Swapping side chains on a minibinder for YbeY

The target is endoribonuclease YbeY from Chloroflexota: MIEIFIAESLEYELEDAVSAVRTAVQATLAQAQMEAATLSLLLTDDAELHQMNRDYRAEDRPTDVLSFEAGDELGGYLGDIAISVETAVTQAETAGHELVEELQLLAVHGTLHLLGYDHGTVEEKDEMWGQQTAVLDQLNLSHVTPTEAPHS

The starting binder has 66 residues: RRREYESALEERASEVLAATREKIASIPDESERMERLKLALLLLRFDLYREFFKKYGSEFIKVKGF

All structures and outcomes here are model predictions, not measurements.

1. Problem: Binder Phe46 packs on target Leu42, Met52, Phe68 and Asp80; Gly65's backbone hydrogen-bonds to target His113 and His119; and Phe66 nestles among target Val65, Leu105, Leu106, His109 and Trp129. Do Phe46 to Trp, Gly65 to Ala and Phe66 to Leu leave predicted affinity intact? Solution: No, it drops sharply. The model cannot place this variant reliably. Either phenylalanine site may be selective about shape.

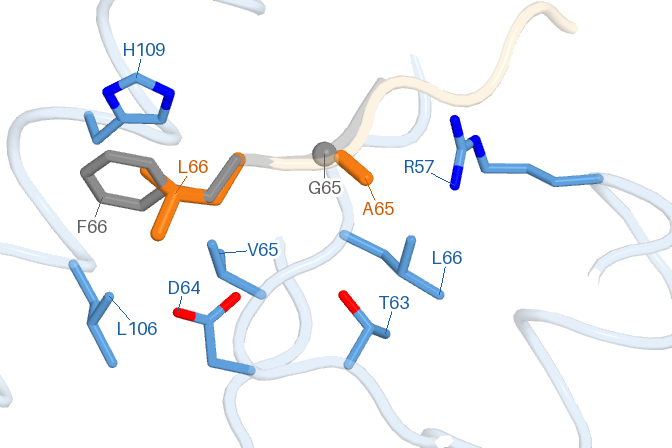
Phe66 to Leu and Gly65 to Ala near target Val65, Leu106 and His109, with old side chains gray, new ones orange and target residues blue. These views use one predicted model apiece and draw its polar contacts as dashes; the text counts only contacts that most of the models share.

2. Problem: Binder Leu39 rests on target Phe5, and Gly65 bonds to the two target histidines. Leu39 to Met with Gly65 to Pro: good idea or bad? Solution: Neither; predicted binding holds steady. Met39 still covers Phe5. Pro65 loses the His119 bond but keeps His113 and meets target Arg57, apparently an even trade.

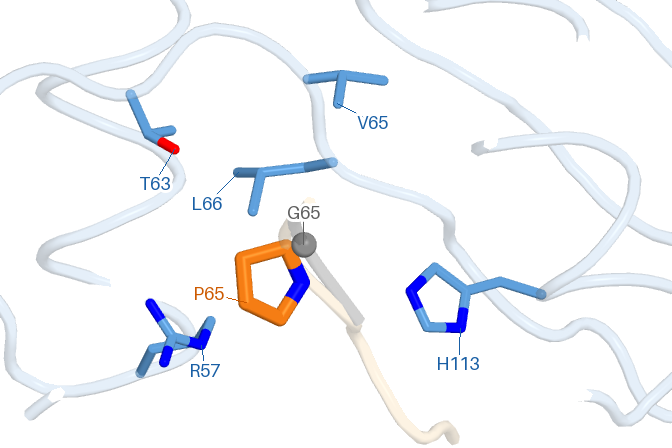
Gly65 to Pro near target Arg57 and His113.

3. Problem: Binder Arg2 hydrogen-bonds to target Ala70's backbone, Arg36 pairs with target Glu8, and Phe53 leans on target Tyr56. Do Arg2 to Lys, Arg36 to Tyr and Phe53 to Ala hurt? Solution: Yes, predicted binding weakens. Ala53 still touches Tyr56, but Lys2 only grazes the target and Tyr36 finds no lasting partner. The lost polar links may be the cost.

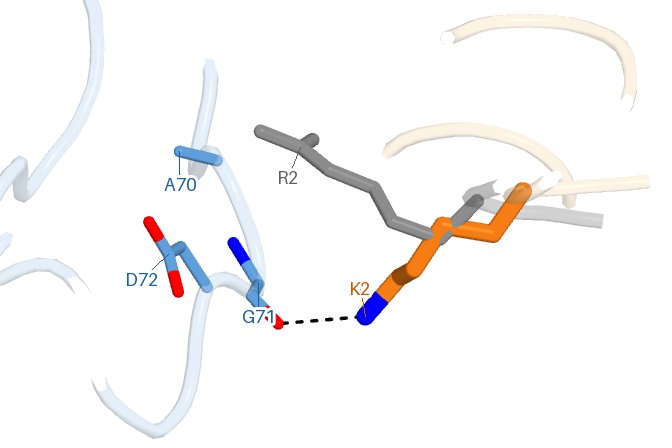
Arg2 to Lys beside target Ala70, Gly71 and Asp72.

4. Problem: Binder Tyr49 lies against target Phe68 and Ala70 and hydrogen-bonds to target Asp80, while Arg50 pairs with target Asp55. Does affinity survive Tyr49 to Glu and Arg50 to Lys? Solution: No, it is predicted to fall. Lys50 keeps the salt bridge, so the likelier cause is Glu49, which gives up the ring and puts a negative charge beside Asp80.

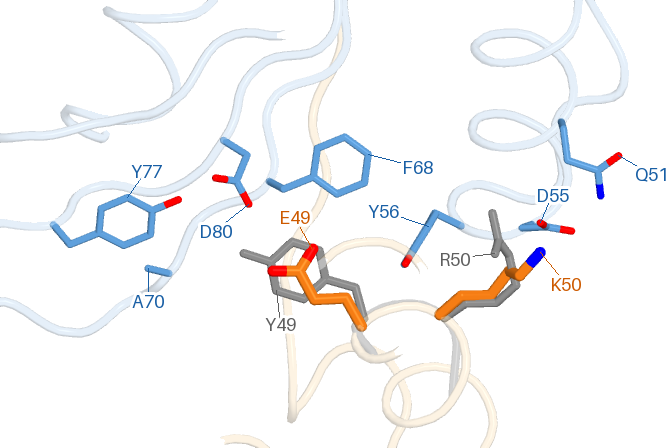
Tyr49 to Glu and Arg50 to Lys near target Asp55, Phe68 and Asp80.

5. Problem: Binder Ser7 has no lasting target contact, and Gly65 bonds to target His113 and His119. Are Ser7 to Ala and Gly65 to Pro a good idea? Solution: Neither good nor bad, as modelled binding hardly moves. Ala7 stays off the interface, while Pro65 keeps His113 and touches target Arg57 and His151. Proline seems tolerated here.

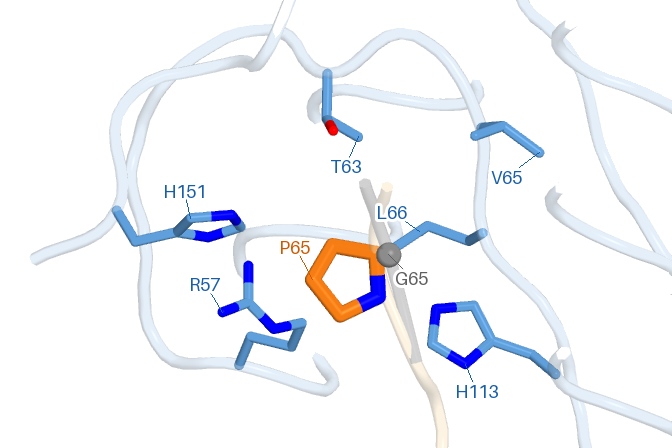
Gly65 to Pro near target Arg57, His113 and His151.

6. Problem: Binder Arg2 bonds to target Ala70, Phe46 sits against target Met52 and Phe68, and Ile61 covers target Phe68 and Ala70. Do Arg2 to Asn, Phe46 to Val and Ile61 to Met hurt? Solution: Yes, severely, by prediction. No dependable complex emerges. Valine may be too short to replace the ring, though the other swaps could contribute.

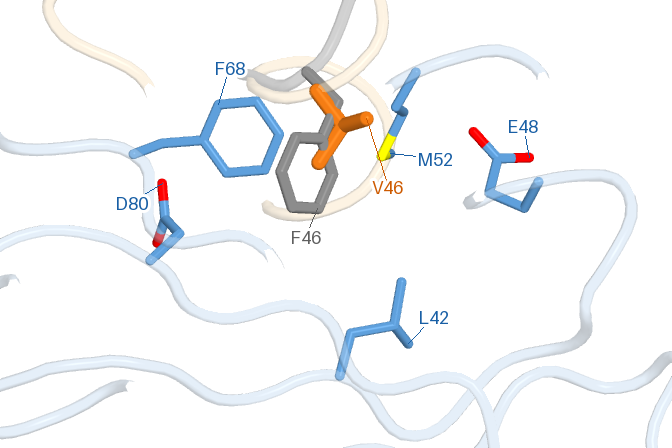
Phe46 to Val among target Leu42, Met52 and Phe68.

7. Problem: Binder Leu42 touches target Phe5, Ser40 and Asp80, and Phe53 touches target Tyr56. Do Leu42 to Tyr and Phe53 to Tyr preserve affinity? Solution: Yes, predicted affinity is intact. The new tyrosines hydrogen-bond to Asp80 and Tyr56's backbone, respectively, but binder Lys38 lets go of target Glu3 and Phe5, perhaps cancelling the gain.

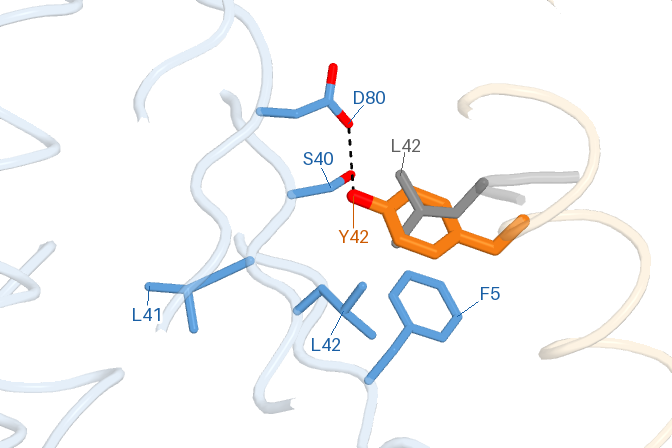
Leu42 to Tyr near target Phe5, Ser40 and Asp80.

8. Problem: Binder Ile61 covers target Phe68 and Ala70, and Gly65 bonds to target His113 and His119. Ile61 to Leu with Gly65 to Pro: good or bad? Solution: Bad; predicted binding drops. Leu61 adds contacts with target Tyr56 and Glu69, so its contacts don't explain the loss. Still, Pro65 has seemed harmless, which casts suspicion on leucine.

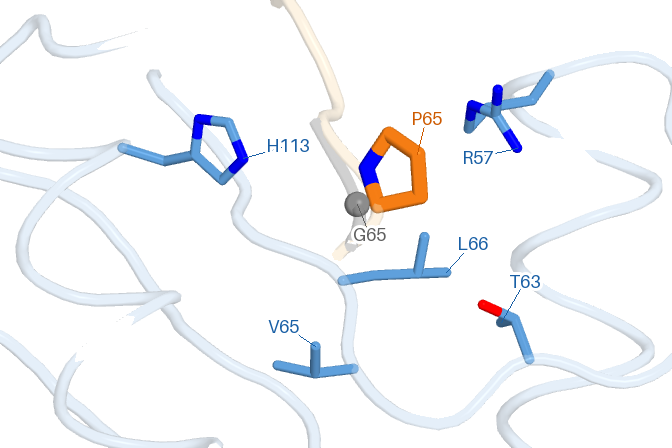
Gly65 to Pro beside target Arg57, Leu66 and His113.

9. Problem: Binder Arg2 bonds to target Ala70, Leu39 rests on target Phe5, and Gly65 bonds to target His113 and His119. Do Arg2 to Trp, Leu39 to Met and Gly65 to Pro hurt? Solution: No, they are predicted to help, and this variant becomes the parent. Trp2 lies along target Ala70, Gly71 and Asp72. The other two swaps were neutral together in variant 2, so the gain points to tryptophan, whose broad ring probably suits this loop.

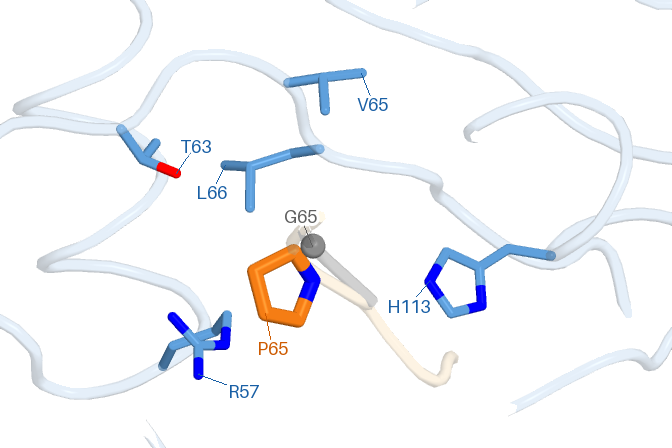
Gly65 to Pro near target Arg57, Val65 and His113.

10. Problem: The parent's Phe46 and Tyr49 both contact target Phe68 and Asp80, and its Arg50 pairs with target Glu48 and Asp55. Do Phe46 to Asp, Tyr49 to Trp and Arg50 to Val leave affinity intact? Solution: No, predicted affinity plunges. The binder's placement becomes uncertain. Adding an acid and removing a base probably both clash with this acidic neighborhood.

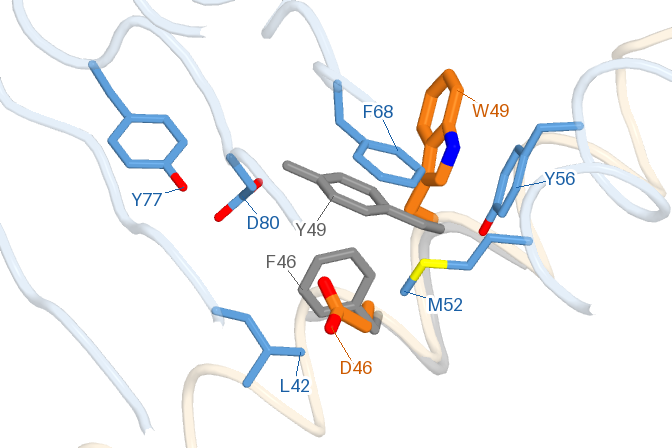
Tyr49 to Trp and Phe46 to Asp, overlaid on the parent's pose near target Met52, Phe68 and Asp80.

11. Problem: Binder Tyr49 hydrogen-bonds to target Asp80, and Phe66 fills the pocket around target Leu106, His109 and Trp129. Are Tyr49 to Arg and Phe66 to Met a good idea? Solution: No, modelled binding falls steeply. Arg49 forms a salt bridge with Asp80, but Met66 misses Trp129, and binder Lys62 loses its backbone bond to target Glu69. A new charge pair apparently cannot make up for these losses.

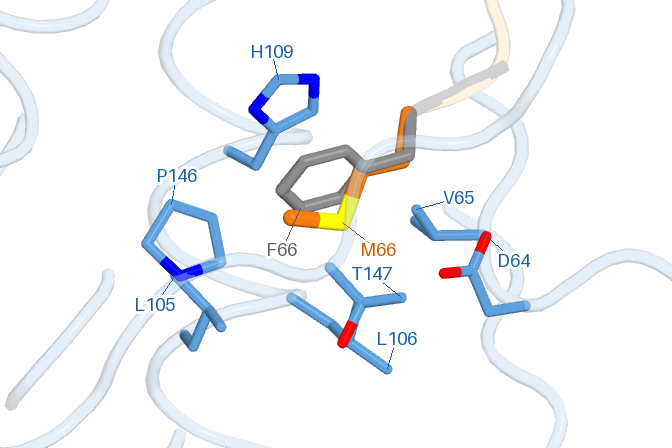
Phe66 to Met among target Val65, Leu106, His109 and Pro146.

12. Problem: Binder Phe46 packs on target Met52, Phe68 and Asp80, and Lys62 pairs backbones with target Glu69. Do Phe46 to Leu and Lys62 to Leu hurt? Solution: Yes, the predicted loss is large. Leu62 keeps the backbone bond, whereas Leu46 merely brushes the target. Position 46 probably needs the ring's shape as well as its hydrophobicity.

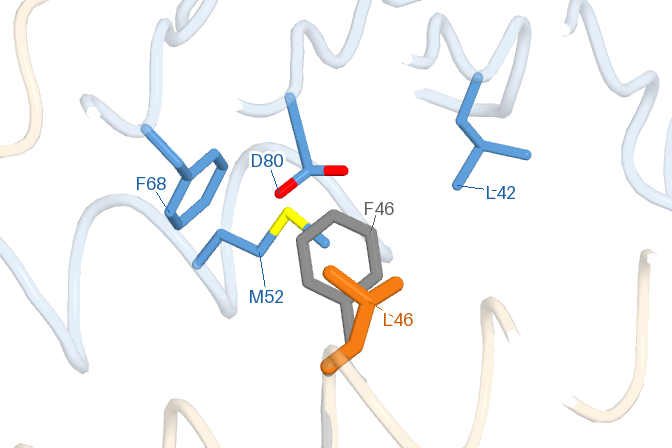
Phe46 to Leu near target Leu42, Met52 and Phe68.

13. Problem: Binder Tyr49 bonds to target Asp80, and Lys64 forms salt bridges with target Glu69 and Asp118. Does affinity survive Tyr49 to Phe and Lys64 to Arg? Solution: No, it drops sharply in the model. No trustworthy pose remains. The missing hydroxyl, the bulkier charged group or both could be responsible.

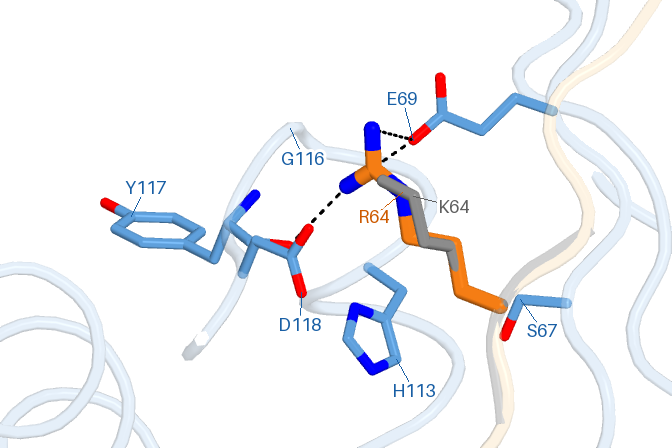
Lys64 to Arg near target Glu69, His113 and Asp118.

14. Problem: Binder Met39 rests on target Phe5, Arg50 pairs with target Glu48 and Asp55, and Val63 tucks against target Tyr56, Leu66 and Phe68. Met39 to Leu, Arg50 to Met and Val63 to Asp: good or bad? Solution: Bad; predicted binding falls a long way. The binder shifts, Met50 touches target Met52 but has no salt bridges, and Asp63 loses contact. That hydrophobic patch probably rejects a charge.

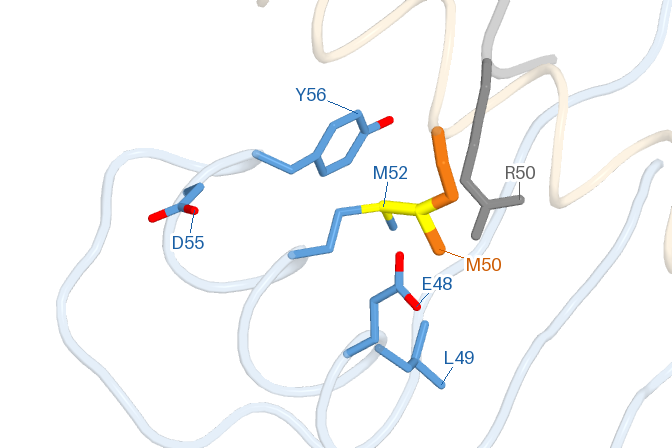
Arg50 to Met near target Glu48, Met52 and Asp55.

15. Problem: Binder Met39 touches target Phe5, Phe53 touches target Tyr56, and Ile61 touches target Phe68 and Glu69. Do Met39 to Leu, Phe53 to His and Ile61 to Leu hurt? Solution: Yes, predicted binding declines. Leu39 and His53 keep their partners, and Leu61 trades Glu69 for Tyr56. The contacts offer no clear cause, although Leu61 also appeared in variant 8.

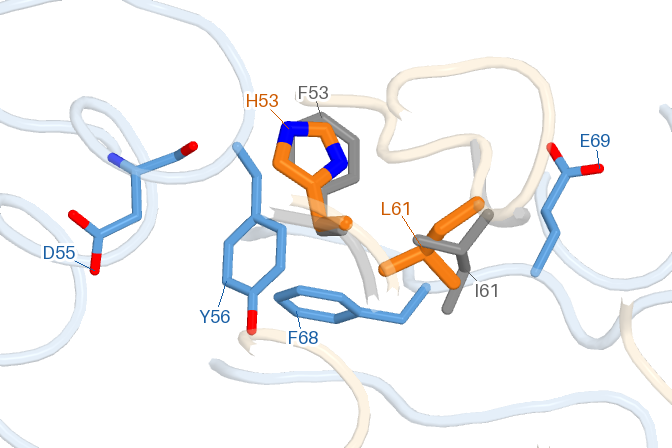
Ile61 to Leu and Phe53 to His near target Tyr56, Phe68 and Glu69.

16. Problem: Binder Leu43 has no lasting target contact, and Phe53 leans on target Tyr56. Do Leu43 to Tyr and Phe53 to Ile leave affinity intact? Solution: Predicted affinity actually increases, making this the new parent. Tyr43 reaches target Glu48, packing against it and forming a hydrogen bond, while Ile53 stays on Tyr56. The added contact is a plausible cause, but neither swap is tested alone.

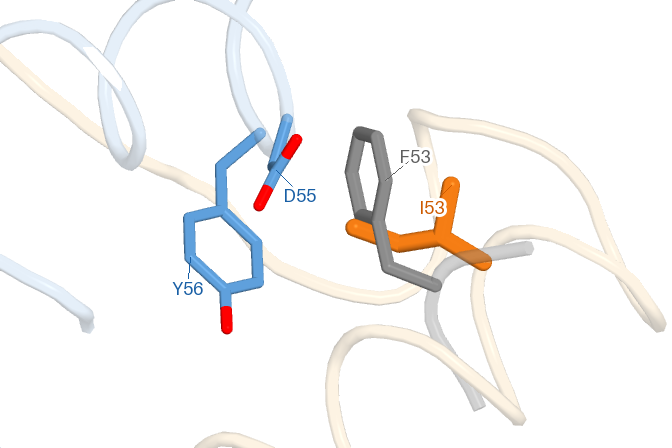
Phe53 to Ile beside target Asp55 and Tyr56.

17. Problem: Binder Lys23 makes no steady contact, and Glu35 skims target Ile4 and Phe5. Lys23 to Arg with Glu35 to Asn: good idea or bad? Solution: Neither; computed binding holds steady, and the parent stays. Arg23 only grazes target Glu8, and Asn35 remains as peripheral as the glutamate.

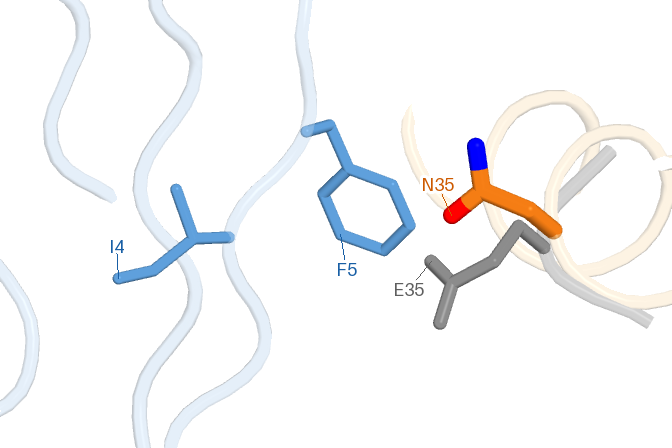
Glu35 to Asn beside target Ile4 and Phe5.

The best design is variant 16, predicted to bind far better than the start. It carries Arg2 to Trp, Leu39 to Met, Leu43 to Tyr, Phe53 to Ile and Gly65 to Pro.

Its sequence is: RWREYESALEERASEVLAATREKIASIPDESERMERLKMALLYLRFDLYREFIKKYGSEFIKVKPF

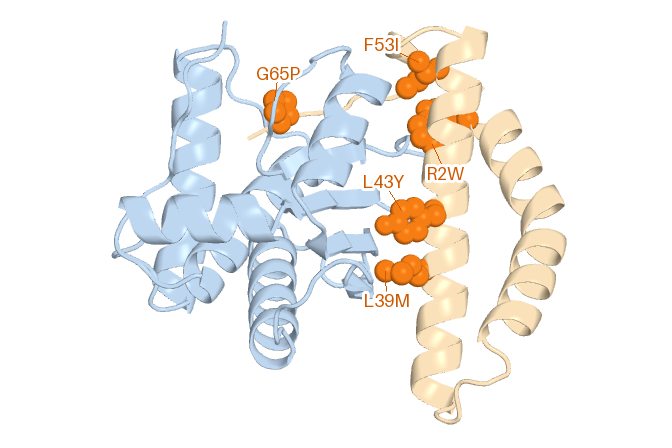
The final complex, with the target pale blue, the binder pale orange and side chains changed from the start as orange spheres.

What does YbeY want from a binder? The predictions favor keeping binder Phe46 against target Met52 and Phe68, Tyr49 bonded to target Asp80, and Phe66 beside target Leu106 and Trp129. Every variant that alters one of these fares worse, though always with other swaps present. They also favor a positive charge at binder position 50 for target Asp55, lysine at 64 for target Glu69 and Asp118, and branched hydrophobic Ile61 and Val63 over target Phe68, with the binder's tail pairing backbones with target Ser67 and Glu69.

The modelled gains come at the edges, with tryptophan at binder position 2 on target Ala70 and Gly71 and, less certainly, tyrosine at 43 reaching target Glu48. Binder positions 39, 53 and 65 allow some variety. The predictions discourage acids near target Asp80 or at binder position 63, resizing the two anchoring phenylalanines, and assuming that a similar side chain will do the same job.